Side-chain swaps in an antibody Fv against a Nif11-like leader peptide domain-containing protein

Target, from Xanthomonadaceae (possibly one domain of the protein): MTQFNIRLDQRLDDLATFERRLQAQDPAALADTDASDILRVSTSLGEDEIAASLRMAGHTGETVQIERQASTCCGGCGG

Starting antibody Fv: VH: EVQLVQSGAEVKKPGESLKISCKGSGYTFTDFWIGWVRQMPGKGLEWMGMIAPIFDKKYYSEKFKVQVTISADKSISTAYLQWSSLKASDTAMYYCARTGQGSSLYYGYWGQGTLVTVSS VL: DIVMTQTPLSLSVTPGQPASISCRSSQSLVDIDGNTYLHWYLQKPGQSPQLLIYEVSNRASGVPDRFSGSGSGTDFTLKISRVEAEDVGVYYCMQSLQRLFTFGQGTKVEIK

Computed backbone of the complex, before any changes:
């Protein structure tokens, strides 16, 4: 799972629908908005998939800034 | 290796508060979800709820929604199950469980259980 | 809540014989992605539950080939092709649709 911080010119109209769209591709996907109006996404999906979901919500191009957060893997990935 | 280690057995009286813990190790705590499962003596498994620690997102069974609080402390890789006022009917074994590899939402790893006994 | 109903609730099996456990859900467990969120667990005497089968038919790591899962929609079956002494315990189905999980009542399997 990777966290992404996403800056948009406008808030999403329907965060719940955006989250459900991600969950169709990654059942553990989460989306919320922090106190600074940053859209946070936790997912195993890549930036391309997140961008595609944002385009479906009407957010495209240079109005969207997707920033991947640093990963902290601290143990073995056992089977 | 992935391990879930739960706090020890508890003997309590009705009306007392209690917070039991589940410490995860051998994996990145915020990559996975922790569920809580009750097993009353001689009975089956009951799902109570779960937490996604990365965003503190909580999901409760309707039965348990007002009876317990689920929480996590990411800094010490620990999930919690908490009662503000125990009842005798809370006597049970309580398991924590972690979701499987990747983003799957089934329980692949289980703690050893915490026996809670509530009696006058 | 989605109700999960197991039958039988108890099963006594001669070693080496097959066993079959049914699990029925009160509504379809197929999500919008086409996947089916039905899983099977075994709780051996005195132990924590352990995963046997996830998403209907996928065996968890280390689970013997004699365990198989099948079904669709609302009706699911766990089969043990030849029951061994180590298979005793209580078997549970669980649904994980829409992040609100429920277990079946459990099926106790004993050797006679």

The site on this Nif11-like protein includes helical Glu19, Arg20, Gln23 and Ala24, a loop from Asp26 to Ala29, and strand residues Gln3, Leu30, Asp32 and Arg40 to Ser42, with Met1 and Ser44 in other loops. Numbering is sequential along each chain, rather than by an antibody scheme. All structures and changes in binding are computed, not measured.

Trial 1 swaps heavy isoleucine 54 to threonine and heavy tyrosine 59 to isoleucine, both in CDR-H2. The original isoleucine rests on target Ser42, and the tyrosine grazes target Leu30. The pair is predicted to weaken binding greatly. No reliable complex emerges, so loss of nonpolar bulk is only a possible cause. The starting design remains the parent sequence.

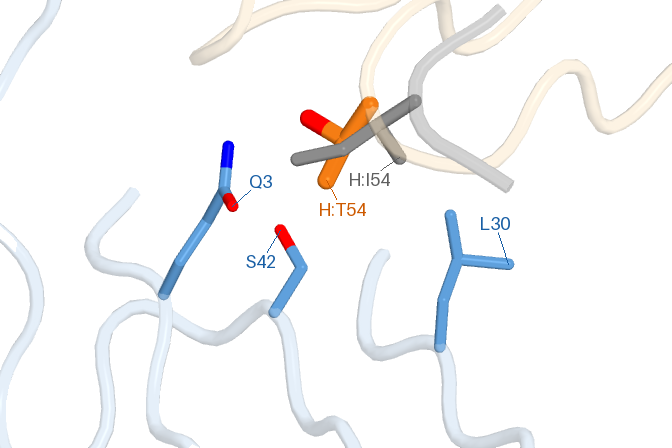
Heavy isoleucine 54 (gray) to threonine (orange), with target Gln3, Leu30 and Ser42 (blue). Throughout, dashed lines are the polar contacts of just the one model drawn; only those that persist from model to model count as bonds in the text.

Trial 2 changes heavy tryptophan 33 to phenylalanine in CDR-H1 and light arginine 99 to proline in CDR-L3. The tryptophan covers target Ala28 and Leu30, while the arginine meets target Gln23 and hydrogen-bonds to the backbone of Pro27 and Ala29. Predicted affinity is lower. The binding geometry is uncertain, but proline cannot donate those hydrogen bonds, which may contribute.

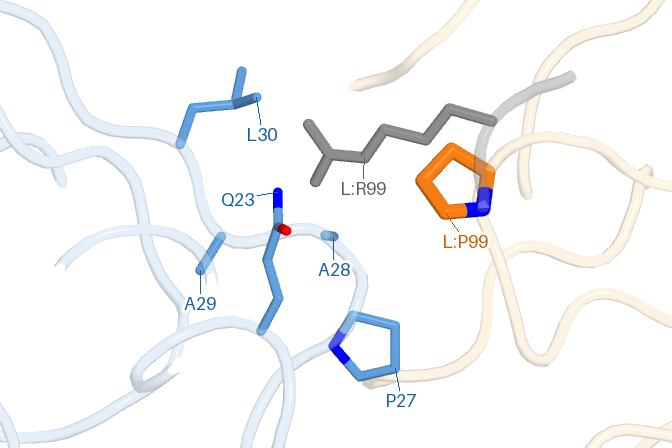
Light arginine 99 to proline, with target Gln23 and Pro27 to Leu30.

Trial 3 combines heavy tryptophan 33 to leucine with heavy serine 103 to glutamine in CDR-H3. The tryptophan lies against target Ala28 and Leu30, and the serine hydrogen-bonds to target Asp26. The calculation strongly disfavors the combination and yields no dependable placement. Leucine may cover too little surface, or glutamine may overshoot a bond suited to serine.

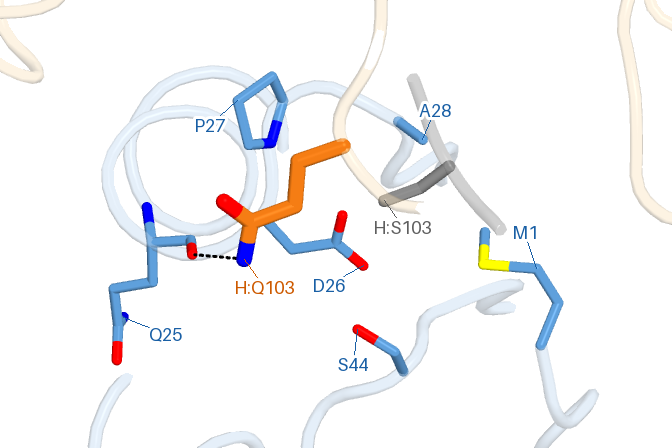
Heavy serine 103 to glutamine, with target Met1, Gln25 to Ala28 and Ser44.

Trial 4 swaps heavy phenylalanine 55 to methionine in CDR-H2 and heavy leucine 105 to histidine in CDR-H3. The phenylalanine sits among target Gln3, Leu30, Asp32 and Arg40 to Ser42, and the leucine against target Pro27 and Ala28. These swaps are predicted to diminish binding sharply. New contacts cannot be assigned, though trading a rigid ring for a flexible chain and a nonpolar group for a polar one could loosen both patches.

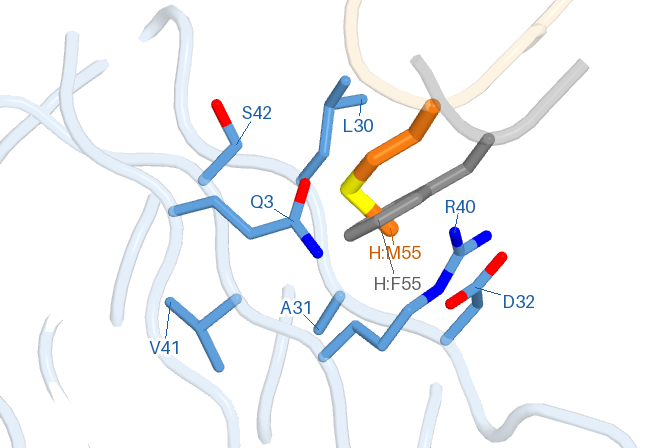
Heavy phenylalanine 55 to methionine, with target Gln3, Leu30 to Asp32 and Arg40 to Ser42.

Trial 5 makes three heavy-chain swaps: glycine 26 to threonine and tryptophan 33 to glutamate in CDR-H1, and serine 104 to threonine in CDR-H3. Only the tryptophan has steady contacts, with target Ala28 and Leu30. The set is predicted to strengthen binding and becomes the parent sequence. Heavy Thr26, Glu33 and Thr104 brush target Gly79, Leu30 and Pro27, respectively. Heavy Lys57 leaves target Leu30 for a salt bridge with Glu19 and a hydrogen bond to the Ala31 backbone, while light Arg99 releases target Gln23 and Ala29. The new polar links may outweigh the lost packing, but no single swap can take the credit.

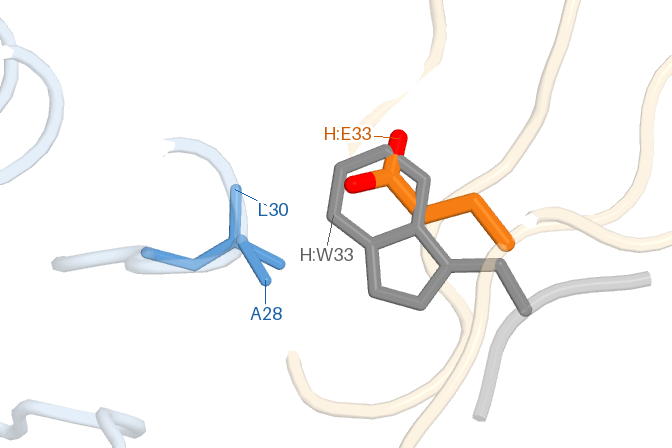
Heavy tryptophan 33 to glutamate, with target Ala28 and Leu30.

Trial 6 changes heavy aspartate 31 to lysine in CDR-H1, heavy threonine 104 back to serine, and light glutamine 98 to histidine in CDR-L3. The old residues touch target Met1, Pro27 (faintly) and Arg20, in that order. Predicted affinity falls below the new parent's. The lysine only skims Met1, and the other two lack steady partners. Heavy Leu105 gains target Ala28, but light Asp33 loses target Ala24, suggesting a looser interface overall.

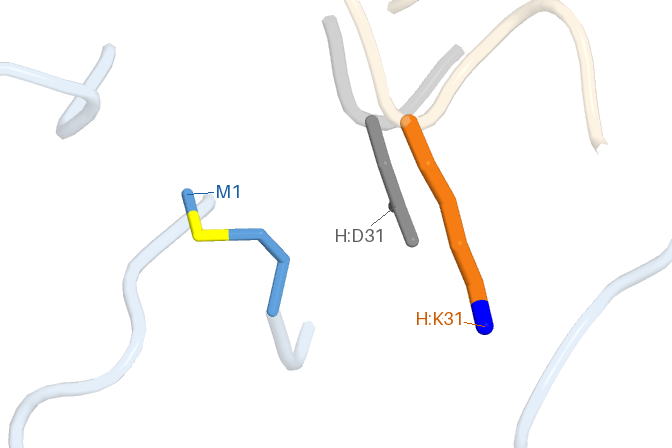
Heavy aspartate 31 to lysine, with target Met1.

Trial 7 swaps heavy phenylalanine 55 to isoleucine, light aspartate 33 to serine in CDR-L1, and light arginine 99 to isoleucine. The ring now contacts target Leu30 to Asp32 and Arg40 to Ser42, the aspartate target Ala24, and the arginine the backbone of target Pro27. Predicted affinity is far lower, with no trustworthy bound structure. Isoleucine offers neither a flat ring nor a side-chain hydrogen-bond donor, and either absence could matter.

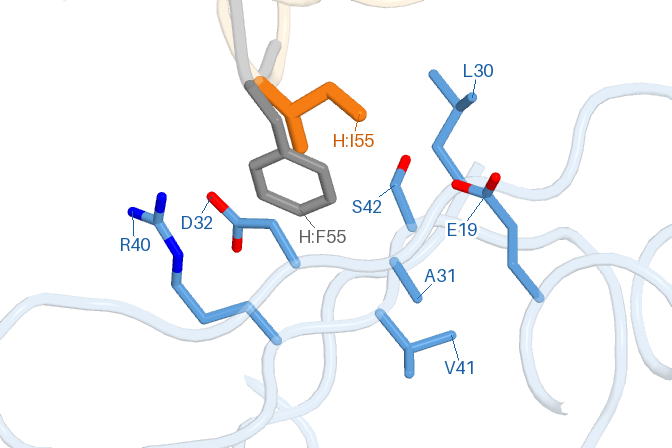
Heavy phenylalanine 55 to isoleucine, overlaid on the parent's pose, with target Glu19, Leu30 to Asp32 and Arg40 to Ser42.

Trial 8 changes heavy phenylalanine 55 to glutamate, heavy leucine 105 to valine and light glutamine 98 to tyrosine. The outgoing residues meet the target's strand patch, Pro27 and Arg20, respectively. The swaps are predicted to weaken binding greatly, and the antibody finds no settled position. One plausible cost is burying a negative charge beside target Leu30 and Asp32, even with Arg40 nearby.

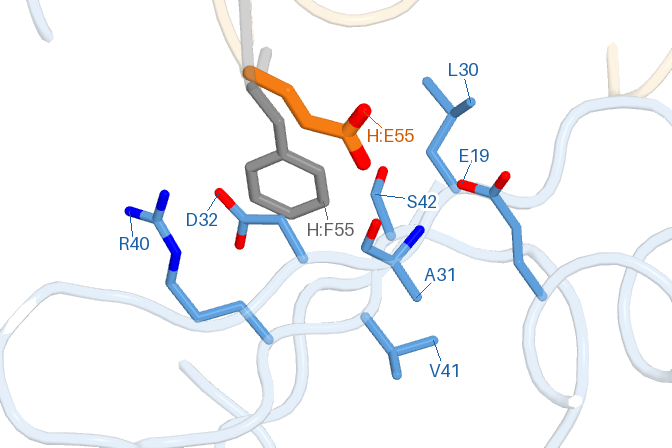
Heavy phenylalanine 55 to glutamate, overlaid on the parent's pose, with target Glu19, Leu30 to Asp32 and Arg40 to Ser42.

Trial 9 swaps heavy glutamate 33 to glycine, light tyrosine 37 to threonine in CDR-L1, and light arginine 99 to glutamine. The glutamate grazes target Leu30, the tyrosine leans on target Pro27, and the arginine bonds to that proline's backbone. The set is strongly disfavored by the calculation. Its contacts are unresolved, but the shorter light-chain residues may fail to reach the target loop.

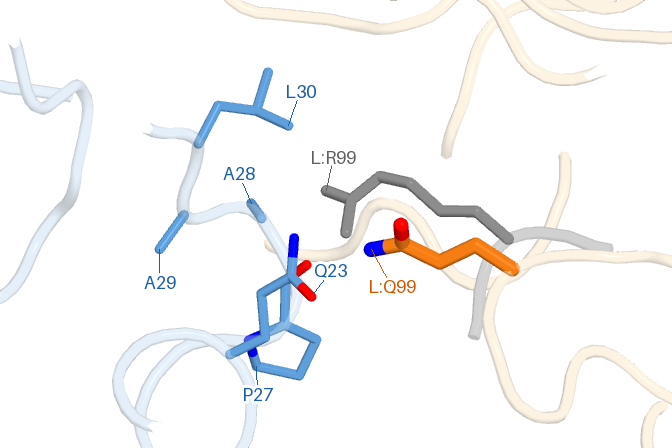
Light arginine 99 to glutamine, overlaid on the parent's pose, with target Gln23 and Pro27 to Leu30.

Trial 10 pairs heavy phenylalanine 55 to histidine with heavy threonine 104 to alanine. The phenylalanine spans the target strands, and the threonine just reaches target Pro27. The pair is predicted to diminish binding sharply, leaving no credible arrangement. A smaller, more polar ring may not suit the strand patch, although the alanine's effect cannot be separated.

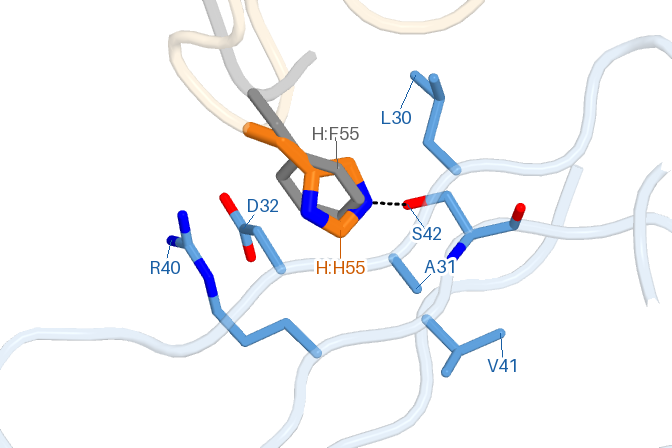
Heavy phenylalanine 55 to histidine, with target Leu30 to Asp32 and Arg40 to Ser42.

Trial 11 changes heavy aspartate 31 to valine and heavy glutamate 33 back to tryptophan. The aspartate lies against target Met1, and the glutamate brushes target Leu30. Predicted affinity is lower. Valine keeps the Met1 contact, tryptophan again covers target Ala28 and Leu30, and light Arg99 recovers target Gln23 and Ala29. Heavy Lys57 trades its bond to target Ala31 for contact with Leu30, and light Asp33 leaves target Ala24. These mixed changes do not readily explain the result.

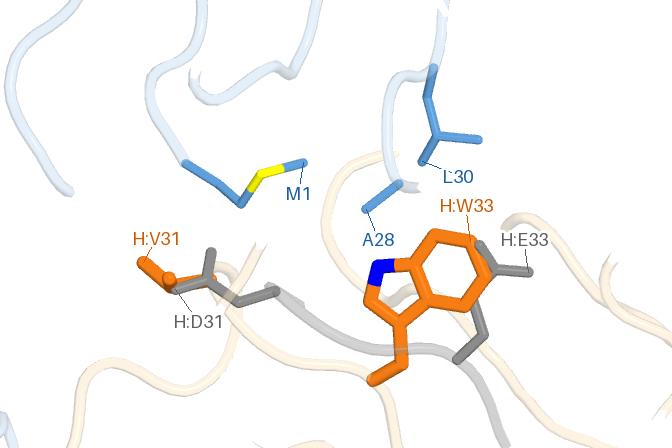
Heavy glutamate 33 to tryptophan and heavy aspartate 31 to valine, with target Met1, Ala28 and Leu30.

Trial 12 swaps heavy isoleucine 54 to glutamate and light aspartate 33 to histidine, replacing residues that rest on target Ser42 and Ala24. The calculation strongly disfavors the pair and cannot place it with confidence. Glutamate may pay for shedding water at a position where isoleucine packs, though the histidine could also contribute.

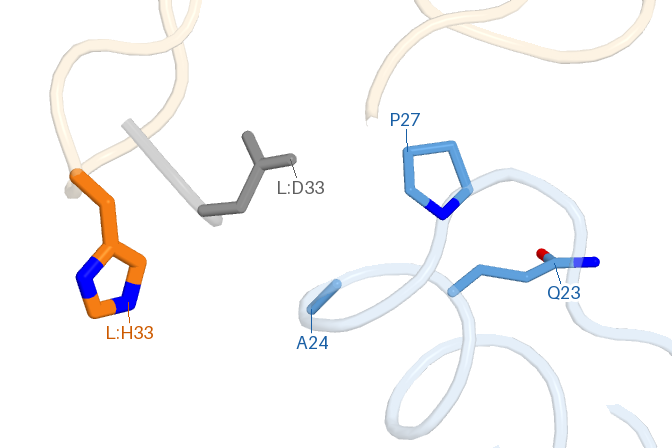
Light aspartate 33 to histidine, overlaid on the parent's pose, with target Gln23, Ala24 and Pro27.

Trial 13 changes heavy aspartate 31 to glutamate, heavy glycine 102 to alanine in CDR-H3, and light aspartate 33 to tryptophan. The aspartates touch target Met1 and Ala24, respectively, while the glycine has no steady partner. The swaps are predicted to weaken binding. In a shifted pose, the glutamate grazes target Cys73, the alanine stays unengaged, and the tryptophan hydrogen-bonds to the backbone of target Gln25. Heavy Tyr59 gains target Glu19 and Leu30, while light Ile32 loses target Ala24. The added bulk may displace the antibody from a better fit.

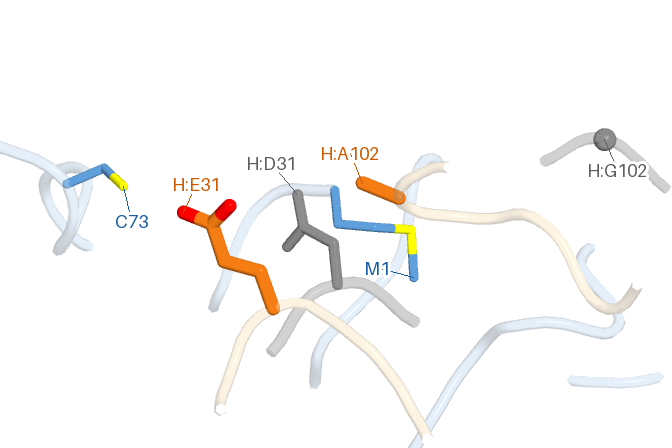
Heavy aspartate 31 to glutamate and heavy glycine 102 to alanine, with target Met1 and Cys73.

Trial 14 swaps heavy threonine 26 to arginine and heavy tyrosine 27 to leucine in CDR-H1, and light aspartate 31 to isoleucine in CDR-L1. The heavy residues skim target Gly79 and Gly76, and the aspartate forms a salt bridge with target Arg20. Predicted affinity is lower. The antibody moves, with the isoleucine on target Pro27, the leucine brushing target Cys74 and the arginine unengaged. Heavy Tyr59 again gains target Glu19 and Leu30, which probably fails to offset the lost salt bridge and lost packing at target Met1 and Ala24.

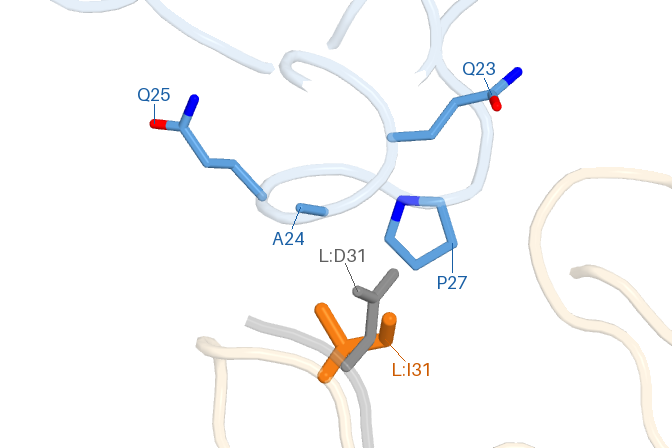
Light aspartate 31 to isoleucine, with the parent overlaid on the new pose beside target Gln23 to Gln25 and Pro27.

Trial 15 changes heavy isoleucine 54 to leucine and light glutamine 98 to glutamate, where the old residues contact target Ser42 and Arg20. The pair is disfavored by the calculation. As the pose shifts, the leucine meets target Gln3, and the glutamate makes no steady contact despite its charge complementing Arg20. Heavy Lys57 and Tyr59 gain target Leu30 and Gln23, but lost packing at target Met1 and Ala24 may cost more.

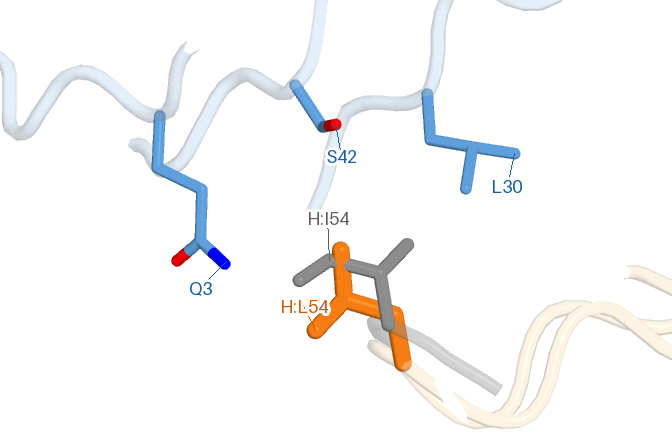
Heavy isoleucine 54 to leucine, with target Gln3, Leu30 and Ser42.

Trial 16 swaps heavy glutamate 33 to tryptophan and heavy glycine 102 to isoleucine. The glutamate only grazes target Leu30, and the glycine lacks a steady contact. The pair is predicted to boost binding greatly and is kept. The antibody repositions, with the tryptophan over target Ala28 and Leu30 and the isoleucine against target Met1. New hydrogen bonds join heavy Asp31 to the Met1 backbone and heavy Ser103 to target Ser44. Heavy Lys57 returns to target Leu30, giving up Glu19 and Ala31, and heavy Phe55 also leaves Ala31. Because the same tryptophan swap accompanies a loss in trial 11, its value likely depends on its companions, here heavy Ile102 and the retained Asp31.

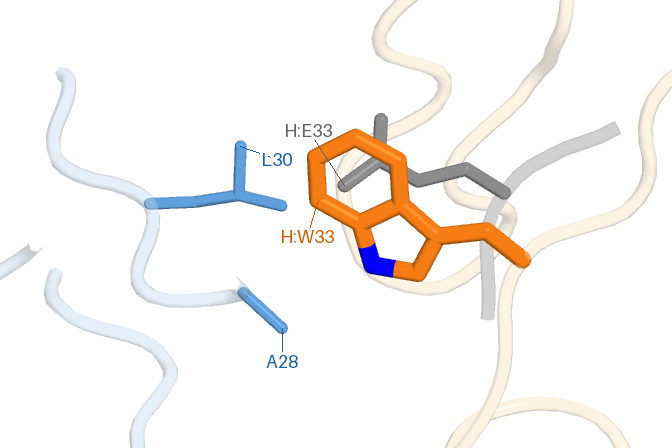
Heavy glutamate 33 to tryptophan, with target Ala28 and Leu30.

The best design overall comes from trial 16: VH: EVQLVQSGAEVKKPGESLKISCKGSTYTFTDFWIGWVRQMPGKGLEWMGMIAPIFDKKYYSEKFKVQVTISADKSISTAYLQWSSLKASDTAMYYCARTGQISTLYYGYWGQGTLVTVSS VL: DIVMTQTPLSLSVTPGQPASISCRSSQSLVDIDGNTYLHWYLQKPGQSPQLLIYEVSNRASGVPDRFSGSGSGTDFTLKISRVEAEDVGVYYCMQSLQRLFTFGQGTKVEIK

It differs from the start by heavy glycine 26 to threonine, glycine 102 to isoleucine and serine 104 to threonine. Its predicted affinity is far higher, and its modelled interface is moderately confident.

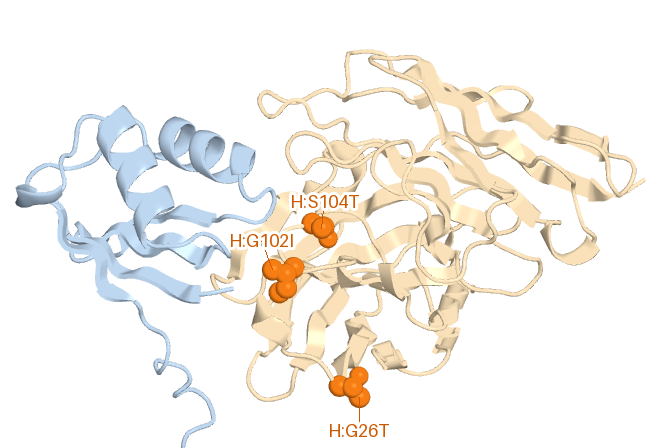
The final complex, with the target pale blue, the binder pale orange and side chains that differ from the start as orange spheres.

Since every trial combines swaps, preferences at single positions are inferences. The predictions favor a nonpolar core: aromatic heavy Phe55 on the target strands, branched heavy Ile54 on target Ser42, and heavy Leu105 and light Tyr37 on target Pro27. They also favor a broad heavy Trp33 over target Ala28 and Leu30 when paired with a hydrophobic heavy Ile102 on target Met1. Around this core they favor short hydrogen-bonding residues, heavy Asp31 for the target's Met1 backbone and heavy Ser103 for its Asp26 and Ser44, plus a long, positive light Arg99 that reaches target Glu19 and the backbone of Pro27 and Ala29. On this computed evidence, the combinations to avoid are those that replace heavy Asp31, Ile54 or Phe55, shorten light Arg99, or pull CDR-L1 away from target Ala24.